Designing a minibinder against a rust fungus RNase H-like domain

An exposed β-strand beside a helix poses two chemical problems at once. The strand's backbone needs hydrogen-bond partners in the right register, while the neighbouring side chains mix greasy patches with acidic groups that are costly to strip of water. Such was the site on this target, a reverse transcriptase RNase H-like domain-containing protein from Austropuccinia psidii MF-1, whose sequence here may represent just one domain. Every effect reported below rests on a computed assessment of a predicted structure, and nothing was measured.

Target sequence: MPDLKIPFKLYIDASGDELGAALLQVQIINHEPVEGPICFISRKIKPTEARYGESHMECLCLVWALEKLNYFLEGCVYEVKTDCSAVK

Starting binder, 94 residues: QNLILKNKNLDEKKKKVEKAKKKAIKKLKEKDEYKNIPFRLSAKVEDDRTVTLKLFDEDDKLLKQIRLITKNEEAYELAFEFYIKKYEEIKKLQ

Modelled complex:
């Protein structure tokens, strides 16, 4: 059962006019680590948010994803990656 | 030579992360809602893009650990603020 002690990974992507996040969990299957998806969330940016620079937009995405996925992330150790180079 | 520059860059990163931690604590401790919360925060710079943040309670019990991988230095202060604001919620789930 891959749930209680297995760390989550949260990937953040704020590109274009959209905020996105992917939540994954690493499990050992046949002695090999495998990243399995838990959920994906996204939303369009608001008109008031369109003027943010890339750095500020990434921070907005991070806070939004942490709030939205708080249920999955409470009580566990997890890794968060906000590096836009994974998109590039 | 490149190693010397790399070490200087990591030292600067450590200073920025510690400054971000102190700034987040000061900002939230000015508010009545947060000023008496008995949290402890630590941060370890693992490399030029990776910082491990830890939140502890008053008994040094680890409540939350996050490995933050980002080029965005603004994210450190916000992550510290997020955990301070969530301290009571996180503590209840213990």
């Amino acid at each position: 059962m891959p749930d209680l002690k297995i760390p989550f990974k949260l990937y953040i992507d704020a590109s274009g006019d959209e905020l996105g996040a992917a939540l994954l969990q690493v499990q050992i299957i046949n002695h090999e680590p495998v990243e399995g998806p838990i959920c994906f969330i996204s939303r369009k940016i608001k008109p008031t948010e369109a003027r943010y620079g890339e750095s500020h937009m990434e921070c907005l995405c991070l806070v939004w994803a942490l709030e939205k996925l708080n249920y999955f992330l409470e009580g566990c150790v997890y890794e968060v990656k906000t590096d836009c180079s994974a998109v590039k | 030579q490149n190693l010397i520059l790399k070490n200087k860059n990591l030292d600067e990163k450590k200073k920025k992360v510690e400054k971000a931690k102190k700034k987040a604590i000061k900002k939230l401790k000015e508010k009545d809602e947060y000023k008496n919360i008995p949290f402890r925060l630590s941060a370890k710079v693992e490399d030029d893009r990776t910082v491990t943040l830890k939140l502890f309670d008053e008994d040094d019990k680890l409540l939350k650990q996050i490995r933050l991988i980002t080029k965005n230095e603004e994210a450190y202060e916000l992550a510290f603020e997020f955990y301070i604001k969530k301290y009571e919620e996180i503590k209840k789930l213990q």

The binder's third strand paired with the target strand running from Val77 to Thr82, and its second helix lay against the target helix spanning Ser55 to Asn70. Each design was made from, and compared with, the best sequence up to that point, called the parent sequence.

Design 1. The variant changing Phe82 to Glu, in the binder's second helix, was predicted to bind less strongly. The ring had rested on target Leu66 and Glu67, whereas the glutamate reached only target Val63, and binder Tyr83 lost its hydrogen bond to target Tyr78. An acid was presumably a poor cover for this partly greasy patch, especially with another acid nearby. The parent sequence was kept.

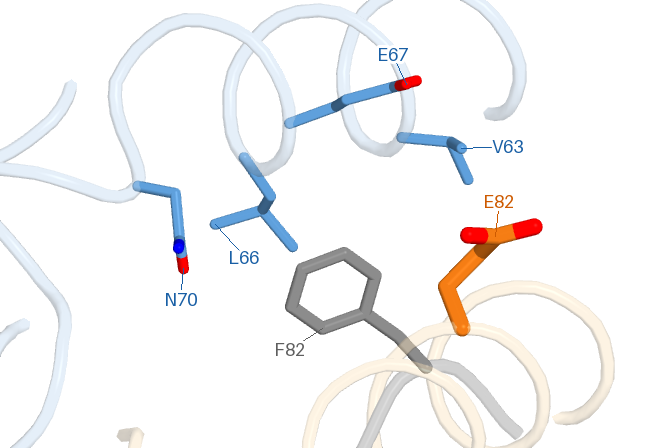
Phe82 to Glu near target Val63, Leu66, Glu67 and Asn70, with the old side chain gray, the new one orange and target residues blue. Throughout, dashed lines are the polar contacts of just the one model drawn; a bond that most other predictions lack is treated as absent in the text.

Design 2. Upon changing Glu74 to Tyr, in the same binder helix, the complex was predicted to form about as readily. A hydrogen bond to target Ser55 gave way to simple packing against that serine, and binder Asn72 also lost a hydrogen bond to it. The new packing may have offset the polar losses. The change was not retained.

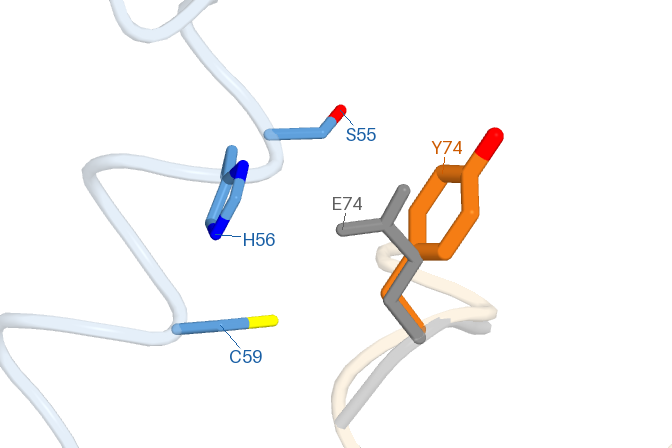
Glu74 to Tyr beside target Ser55, His56 and Cys59.

Design 3. Introduced into the binder's third strand, Arg67 to Met severely compromised the predicted affinity. The arginine had lain against target Glu79 and formed a salt bridge with it, while its backbone bonded to target Tyr78 and Val80. Methionine cannot supply that charge pair, a plausible cause, although the variant had no reliable bound structure to inspect. It was discarded.

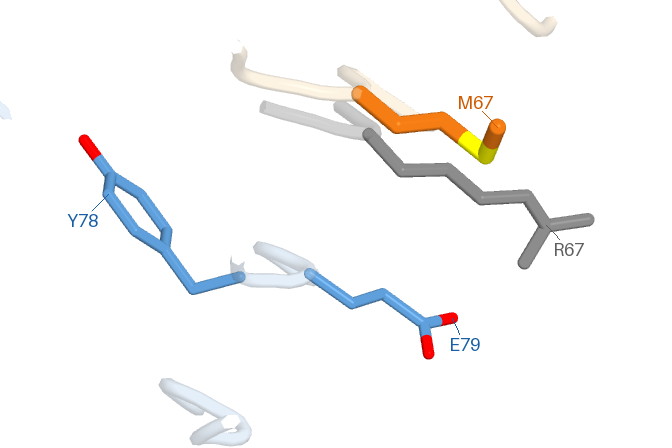
Arg67 to Met with target Tyr78 and Glu79.

Design 4. For predicted binding, Leu78 to Lys in the binder's second helix was beneficial. Leucine had touched target Cys59 and Val63, and lysine touched only Cys59, so the contacts did not explain the gain. A positive charge may have suited this rather acidic face of the target, but no new salt bridge appeared. This became the parent sequence.

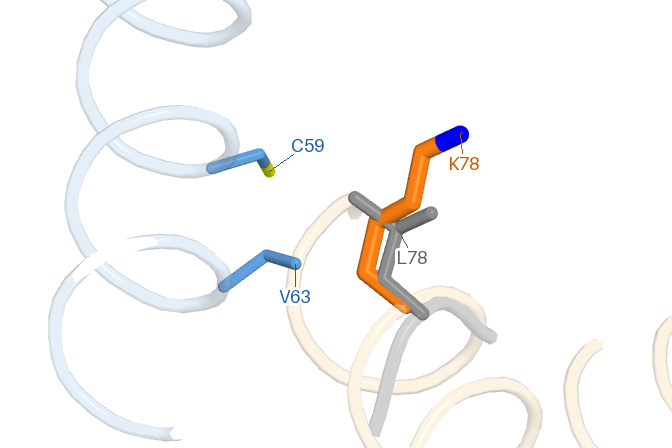
Leu78 to Lys next to target Cys59 and Val63.

Design 5. With Thr52 to Ile in the binder's second strand and Lys64 to Ser in its third, predicted engagement with the target intensified. Position 52 made no lasting target contact in either form. At position 64, a hydrogen bond to the backbone of target Leu73 was replaced by one to that of Cys76, and binder Gln65 gained a backbone bond to Cys76, extending the strand pairing. Binder Lys78 and Ile90 picked up target Val63 and Glu74, respectively, while binder Tyr83 lost its bond to target Tyr78. The short serine may have let the strands close up, but neither change was tested alone. Both were carried forward.

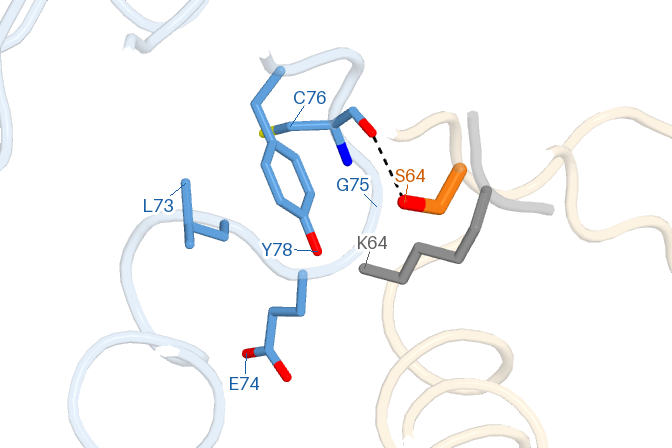
Lys64 to Ser among target Leu73, Glu74, Gly75, Cys76 and Tyr78.

Design 6. The variant combining Ile66 to Leu and Ile69 to Arg, both in the binder's third strand, was expected to bind far less strongly. Ile66 had packed against target Tyr78 and Val80. Ile69 had lain across target Glu79 and Lys81, with backbone bonds to Val80 and Thr82. No dependable complex emerged, and the pair was dropped. Both changes removed β-branched side chains, which favor strand geometry, but this design could not apportion the blame.

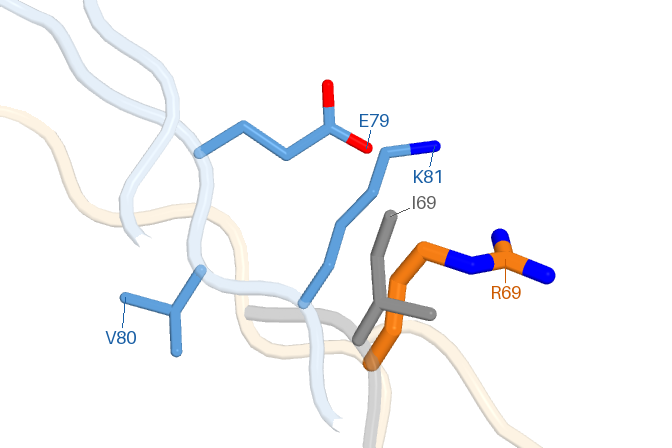
Ile69 to Arg with target Glu79, Val80 and Lys81.

Design 7. Upon changing Ile66 to Val in the third strand and Lys71 to Trp in the following loop, the complex was predicted to form far less readily. Valine kept the branching but offered less carbon to cover target Tyr78 and Val80, while tryptophan added bulk where lysine had only grazed target Thr82. Either could have been responsible, and the variant's placement was too uncertain to tell. Neither change was kept.

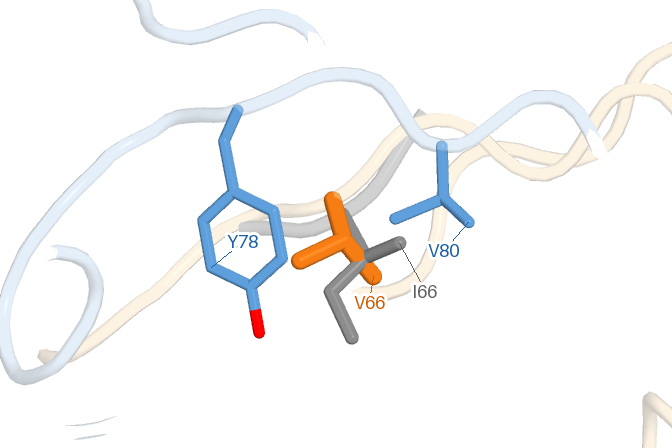
Ile66 to Val near target Tyr78 and Val80, with the variant laid onto the earlier design's pose.

Design 8. Introduced alone into the third strand, Ile69 to Arg drastically reduced the expected affinity. Again there was no trustworthy bound structure, so this change was sufficient to account for design 6, leaving the effect of leucine at binder position 66 unknown. Arginine might have paired with target Glu79, but it would also have approached target Lys81, and it lacked isoleucine's compact, strand-favoring shape. The parent sequence stood.

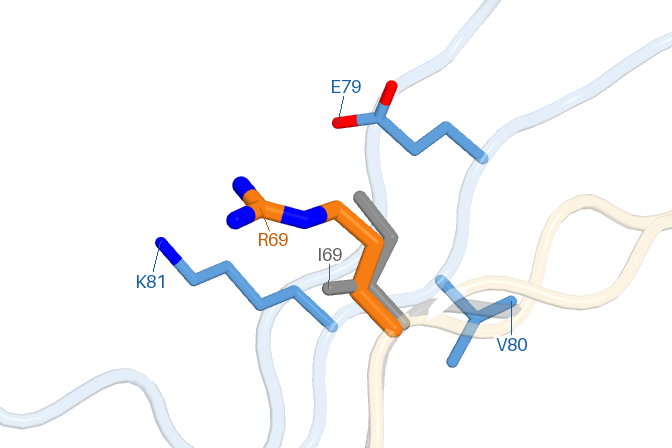
Ile69 to Arg near target Glu79, Val80 and Lys81, with the variant laid onto the earlier design's pose.

Design 9. Ala75 to Leu, in the binder's second helix, was computed to be beneficial for binding. Alanine had scarcely reached target Cys59 and Leu62, whereas leucine packed against both and against Glu58. The larger hydrophobic side chain apparently filled space left empty between the helices. It joined the parent sequence.

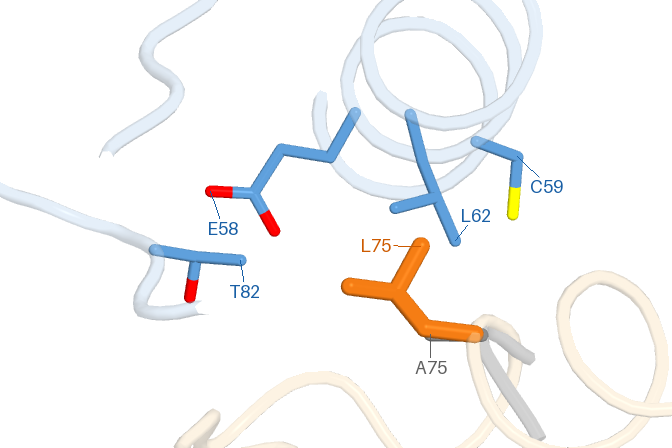
Ala75 to Leu facing target Glu58, Cys59, Leu62 and Thr82.

Design 10. With Leu75 to Phe and Tyr83 to Met, both in the second helix, modelled engagement with the target faded. Phenylalanine kept leucine's partners and added target Thr82, while position 83 had no consistent target contact before or after. Binder Lys86 and Ile90 gained target Asn70 and Gly75, respectively, and binder Ser64 lost its packing against Gly75. The ring may have been too bulky, or the binder's fold may have missed the tyrosine. Both changes were set aside.

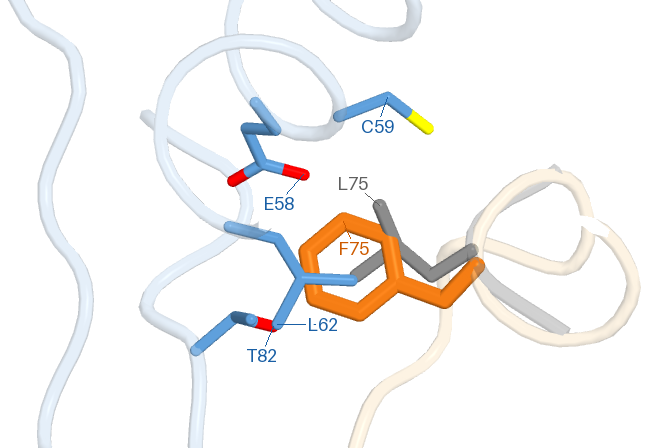
Leu75 to Phe with target Glu58, Cys59, Leu62 and Thr82.

Design 11. The Lys71 to Arg variant, altered in the loop after the third strand, was predicted to bind about as strongly. Lysine had only brushed target Thr82 and Asp83, and arginine formed a salt bridge with Asp83. Charge pairs at an interface's rim often earn little because water competes for both partners, which may have applied here. Lysine stayed.

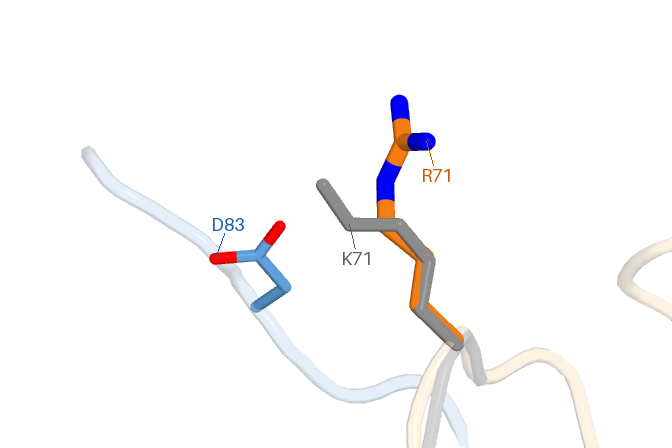
Lys71 to Arg beside target Asp83.

Design 12. Upon changing Arg49 to Tyr, in another binder loop, the modelled complex formed less readily. Neither residue held a steady contact with the target. Elsewhere, binder Ser64 came off target Gly75 and the salt bridge from binder Lys86 to target Glu67 disappeared, although binder Glu89 also moved away from the like-charged target Glu74. The effect seemed indirect, perhaps through loop shape or overall charge, and the change was dropped.

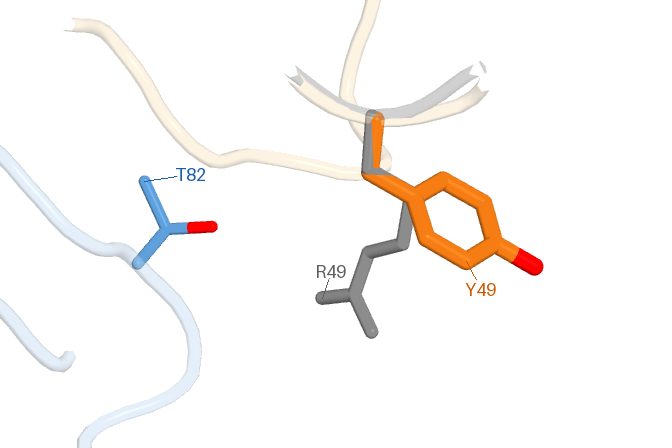
Arg49 to Tyr with target Thr82.

Design 13. Introduced at the binder's C-terminus, Gln94 to Glu compromised the predicted affinity. This position had no stable target contact either way, but neighbouring Leu93 stopped packing against target Glu74, and binder Glu89 drew away from it too. Extra negative charge may have pushed the end of the helix off that acidic residue. Glutamine was retained.

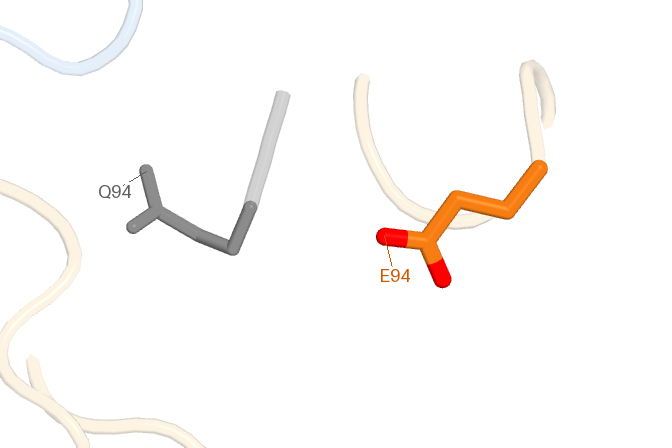
Gln94 to Glu, with the old binder laid onto the new pose and no target residue close enough to be drawn.

Design 14. Together, Ser64 to Lys in the third strand and Leu75 to Met in the second helix were highly detrimental to predicted binding. Lysine returned to the backbone of target Leu73, giving up serine's contacts with Gly75 and Cys76. Methionine kept leucine's partners and added target Ile12 and Thr82, and binder Tyr83 regained its bond to target Tyr78. Those additions did not rescue the design, which was discarded. The result fitted a preference for serine at position 64, though methionine could have shared responsibility.

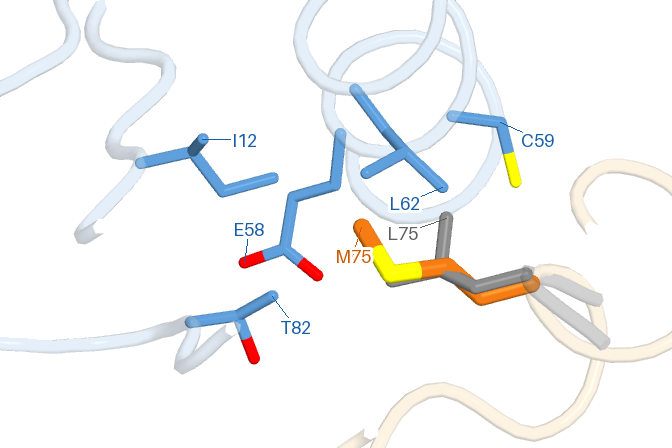
Leu75 to Met among target Ile12, Glu58, Cys59, Leu62 and Thr82.

Design 15. With Leu75 to Gln and Leu93 to Asp, both in the second helix, predicted engagement faded sharply. The first leucine had nestled against target Glu58, Cys59 and Leu62, and the second against target Glu74. The variant could not be placed with confidence and was not kept. Burying an amide in a greasy hollow and bringing two acids together were both plausible costs, which this design could not separate.

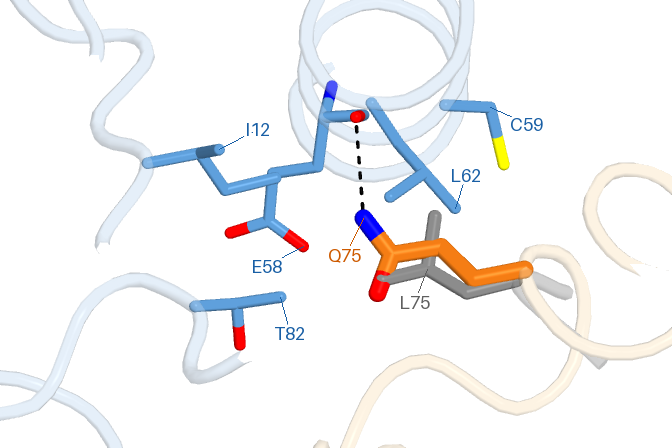
Leu75 to Gln among target Ile12, Glu58, Cys59, Leu62 and Thr82.

Design 16. The Arg67 to Met variant, made this time from the updated parent sequence, was computed to bind far less strongly. Unlike design 3, it gave an interpretable complex. Methionine preserved the strand's backbone bonds to target Tyr78 and Val80 and still lay against Glu79, but the salt bridge was gone, as was binder Ser64's packing against target Gly75. That pointed to the charge as arginine's key contribution, and arginine stayed.

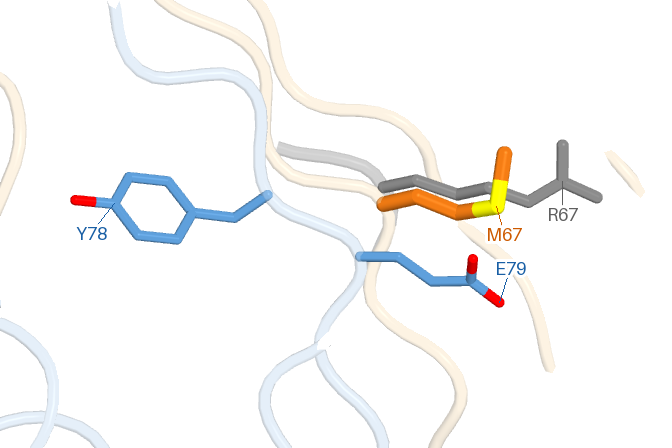
Arg67 to Met alongside target Tyr78 and Glu79.

Design 17. Upon changing Phe82 to Leu in the second helix, the complex was expected to form about as readily. Packing shifted from target Leu66 and Glu67 to Leu62 and Val63, and binder Lys86 lost its salt bridge to Glu67. Binder Glu74 moved its hydrogen bond from target Ser55 to His56 while resting against Ser55, and binder Ile90 gained target Gly75. Taken with design 1, this suggested that position 82 needed hydrophobicity more than aromaticity. Phenylalanine remained.

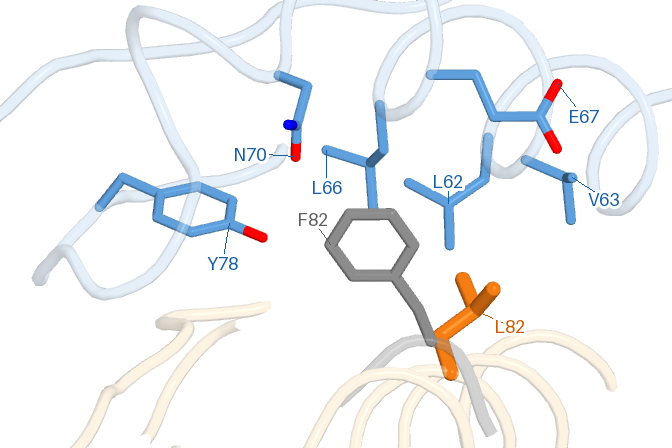
Phe82 to Leu near target Leu62, Val63, Leu66, Glu67, Asn70 and Tyr78.

Design 18. Introduced together into the second helix, Lys86 to Arg and Glu89 to Asn improved the predicted affinity. Lysine had paired with target Glu67, whereas arginine packed against target Glu74 and formed a salt bridge there. Asparagine gave up glutamate's hydrogen bond to target Asn70 but removed a negative charge from beside target Glu74, which it only skimmed. Binder Phe82 lost contact with target Glu67. Exchanging repulsion for attraction was a reasonable explanation, though neither change could be credited separately. Both entered the parent sequence.

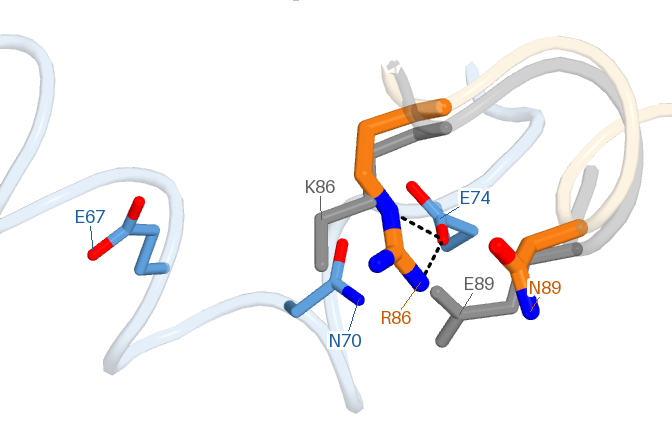
Lys86 to Arg and Glu89 to Asn with target Glu67, Asn70 and Glu74.

Design 19. For predicted binding, Ser64 to Glu in the third strand was detrimental. Glutamate packed against target Glu74, Gly75 and Tyr78 and hydrogen-bonded to Tyr78 and the Gly75 backbone, but lost serine's bond to Cys76. Binder Tyr83 and Arg86 gained bonds to target Tyr78 and Asn70, respectively. Binder Leu93 left target Glu74, and binder Glu74 traded its bond to target Ser55 for packing. The added contacts perhaps failed to pay for placing an acid against target Glu74, and serine was kept.

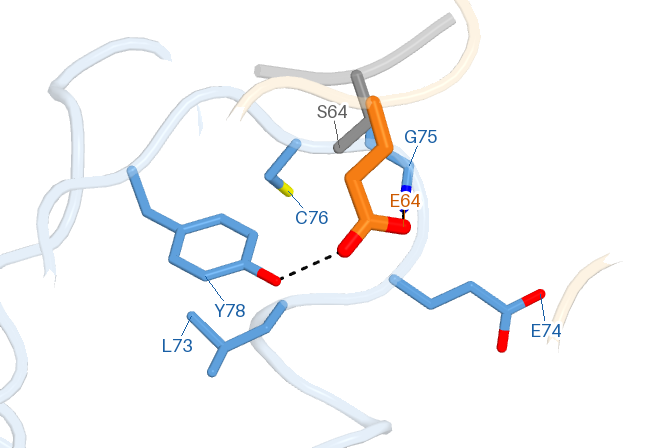
Ser64 to Glu among target Leu73, Glu74, Gly75, Cys76 and Tyr78.

The best sequence overall was design 18, which had a confidently modelled interface and was predicted to bind far better than the starting binder. It carried Thr52 to Ile, Lys64 to Ser, Ala75 to Leu, Leu78 to Lys, Lys86 to Arg and Glu89 to Asn.

Final sequence: QNLILKNKNLDEKKKKVEKAKKKAIKKLKEKDEYKNIPFRLSAKVEDDRTVILKLFDEDDKLLSQIRLITKNEELYEKAFEFYIKRYENIKKLQ

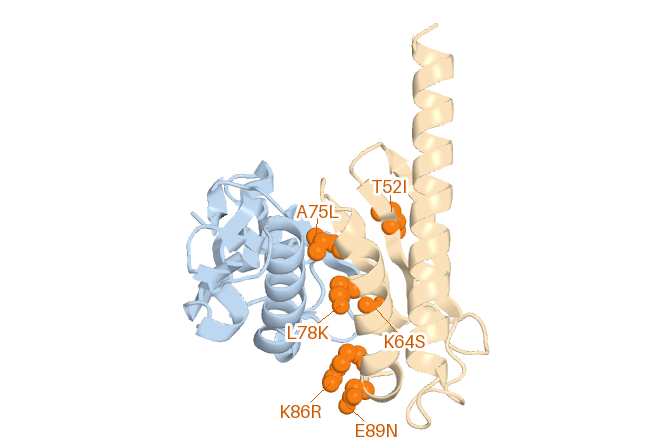
The whole final complex, with the target pale blue, the binder pale orange and side chains that differ from the start as orange spheres.

Above all, the predictions favored a binder strand paired with the target's backbone from Cys76 to Thr82. Along it, they favored Arg67 opposite target Glu79 and a branched, hydrophobic Ile69 across target Glu79 and Lys81. Binder Ile66 and Leu68 covered target Val80, and a small Ser64 suited the approach to target Cys76. Beyond the strand, binder Thr70, Asn72 and Glu74 supplied hydrogen bonds to target Thr82, Glu58 and Ser55.

On the binder's helix, the predictions favored leucine at position 75 against target Cys59 and Leu62, lysine over leucine at 78, and a hydrophobic residue at 82. Around target Glu74, they favored Arg86 together with a neutral Asn89, with Ile90 and Leu93 packing alongside. They disfavored acids at binder positions 64, 82 and 94, removing the charge at 67, arginine at 69, and tyrosine in place of Arg49. Side chains that simply touched more of the target were no guarantee of better predicted binding.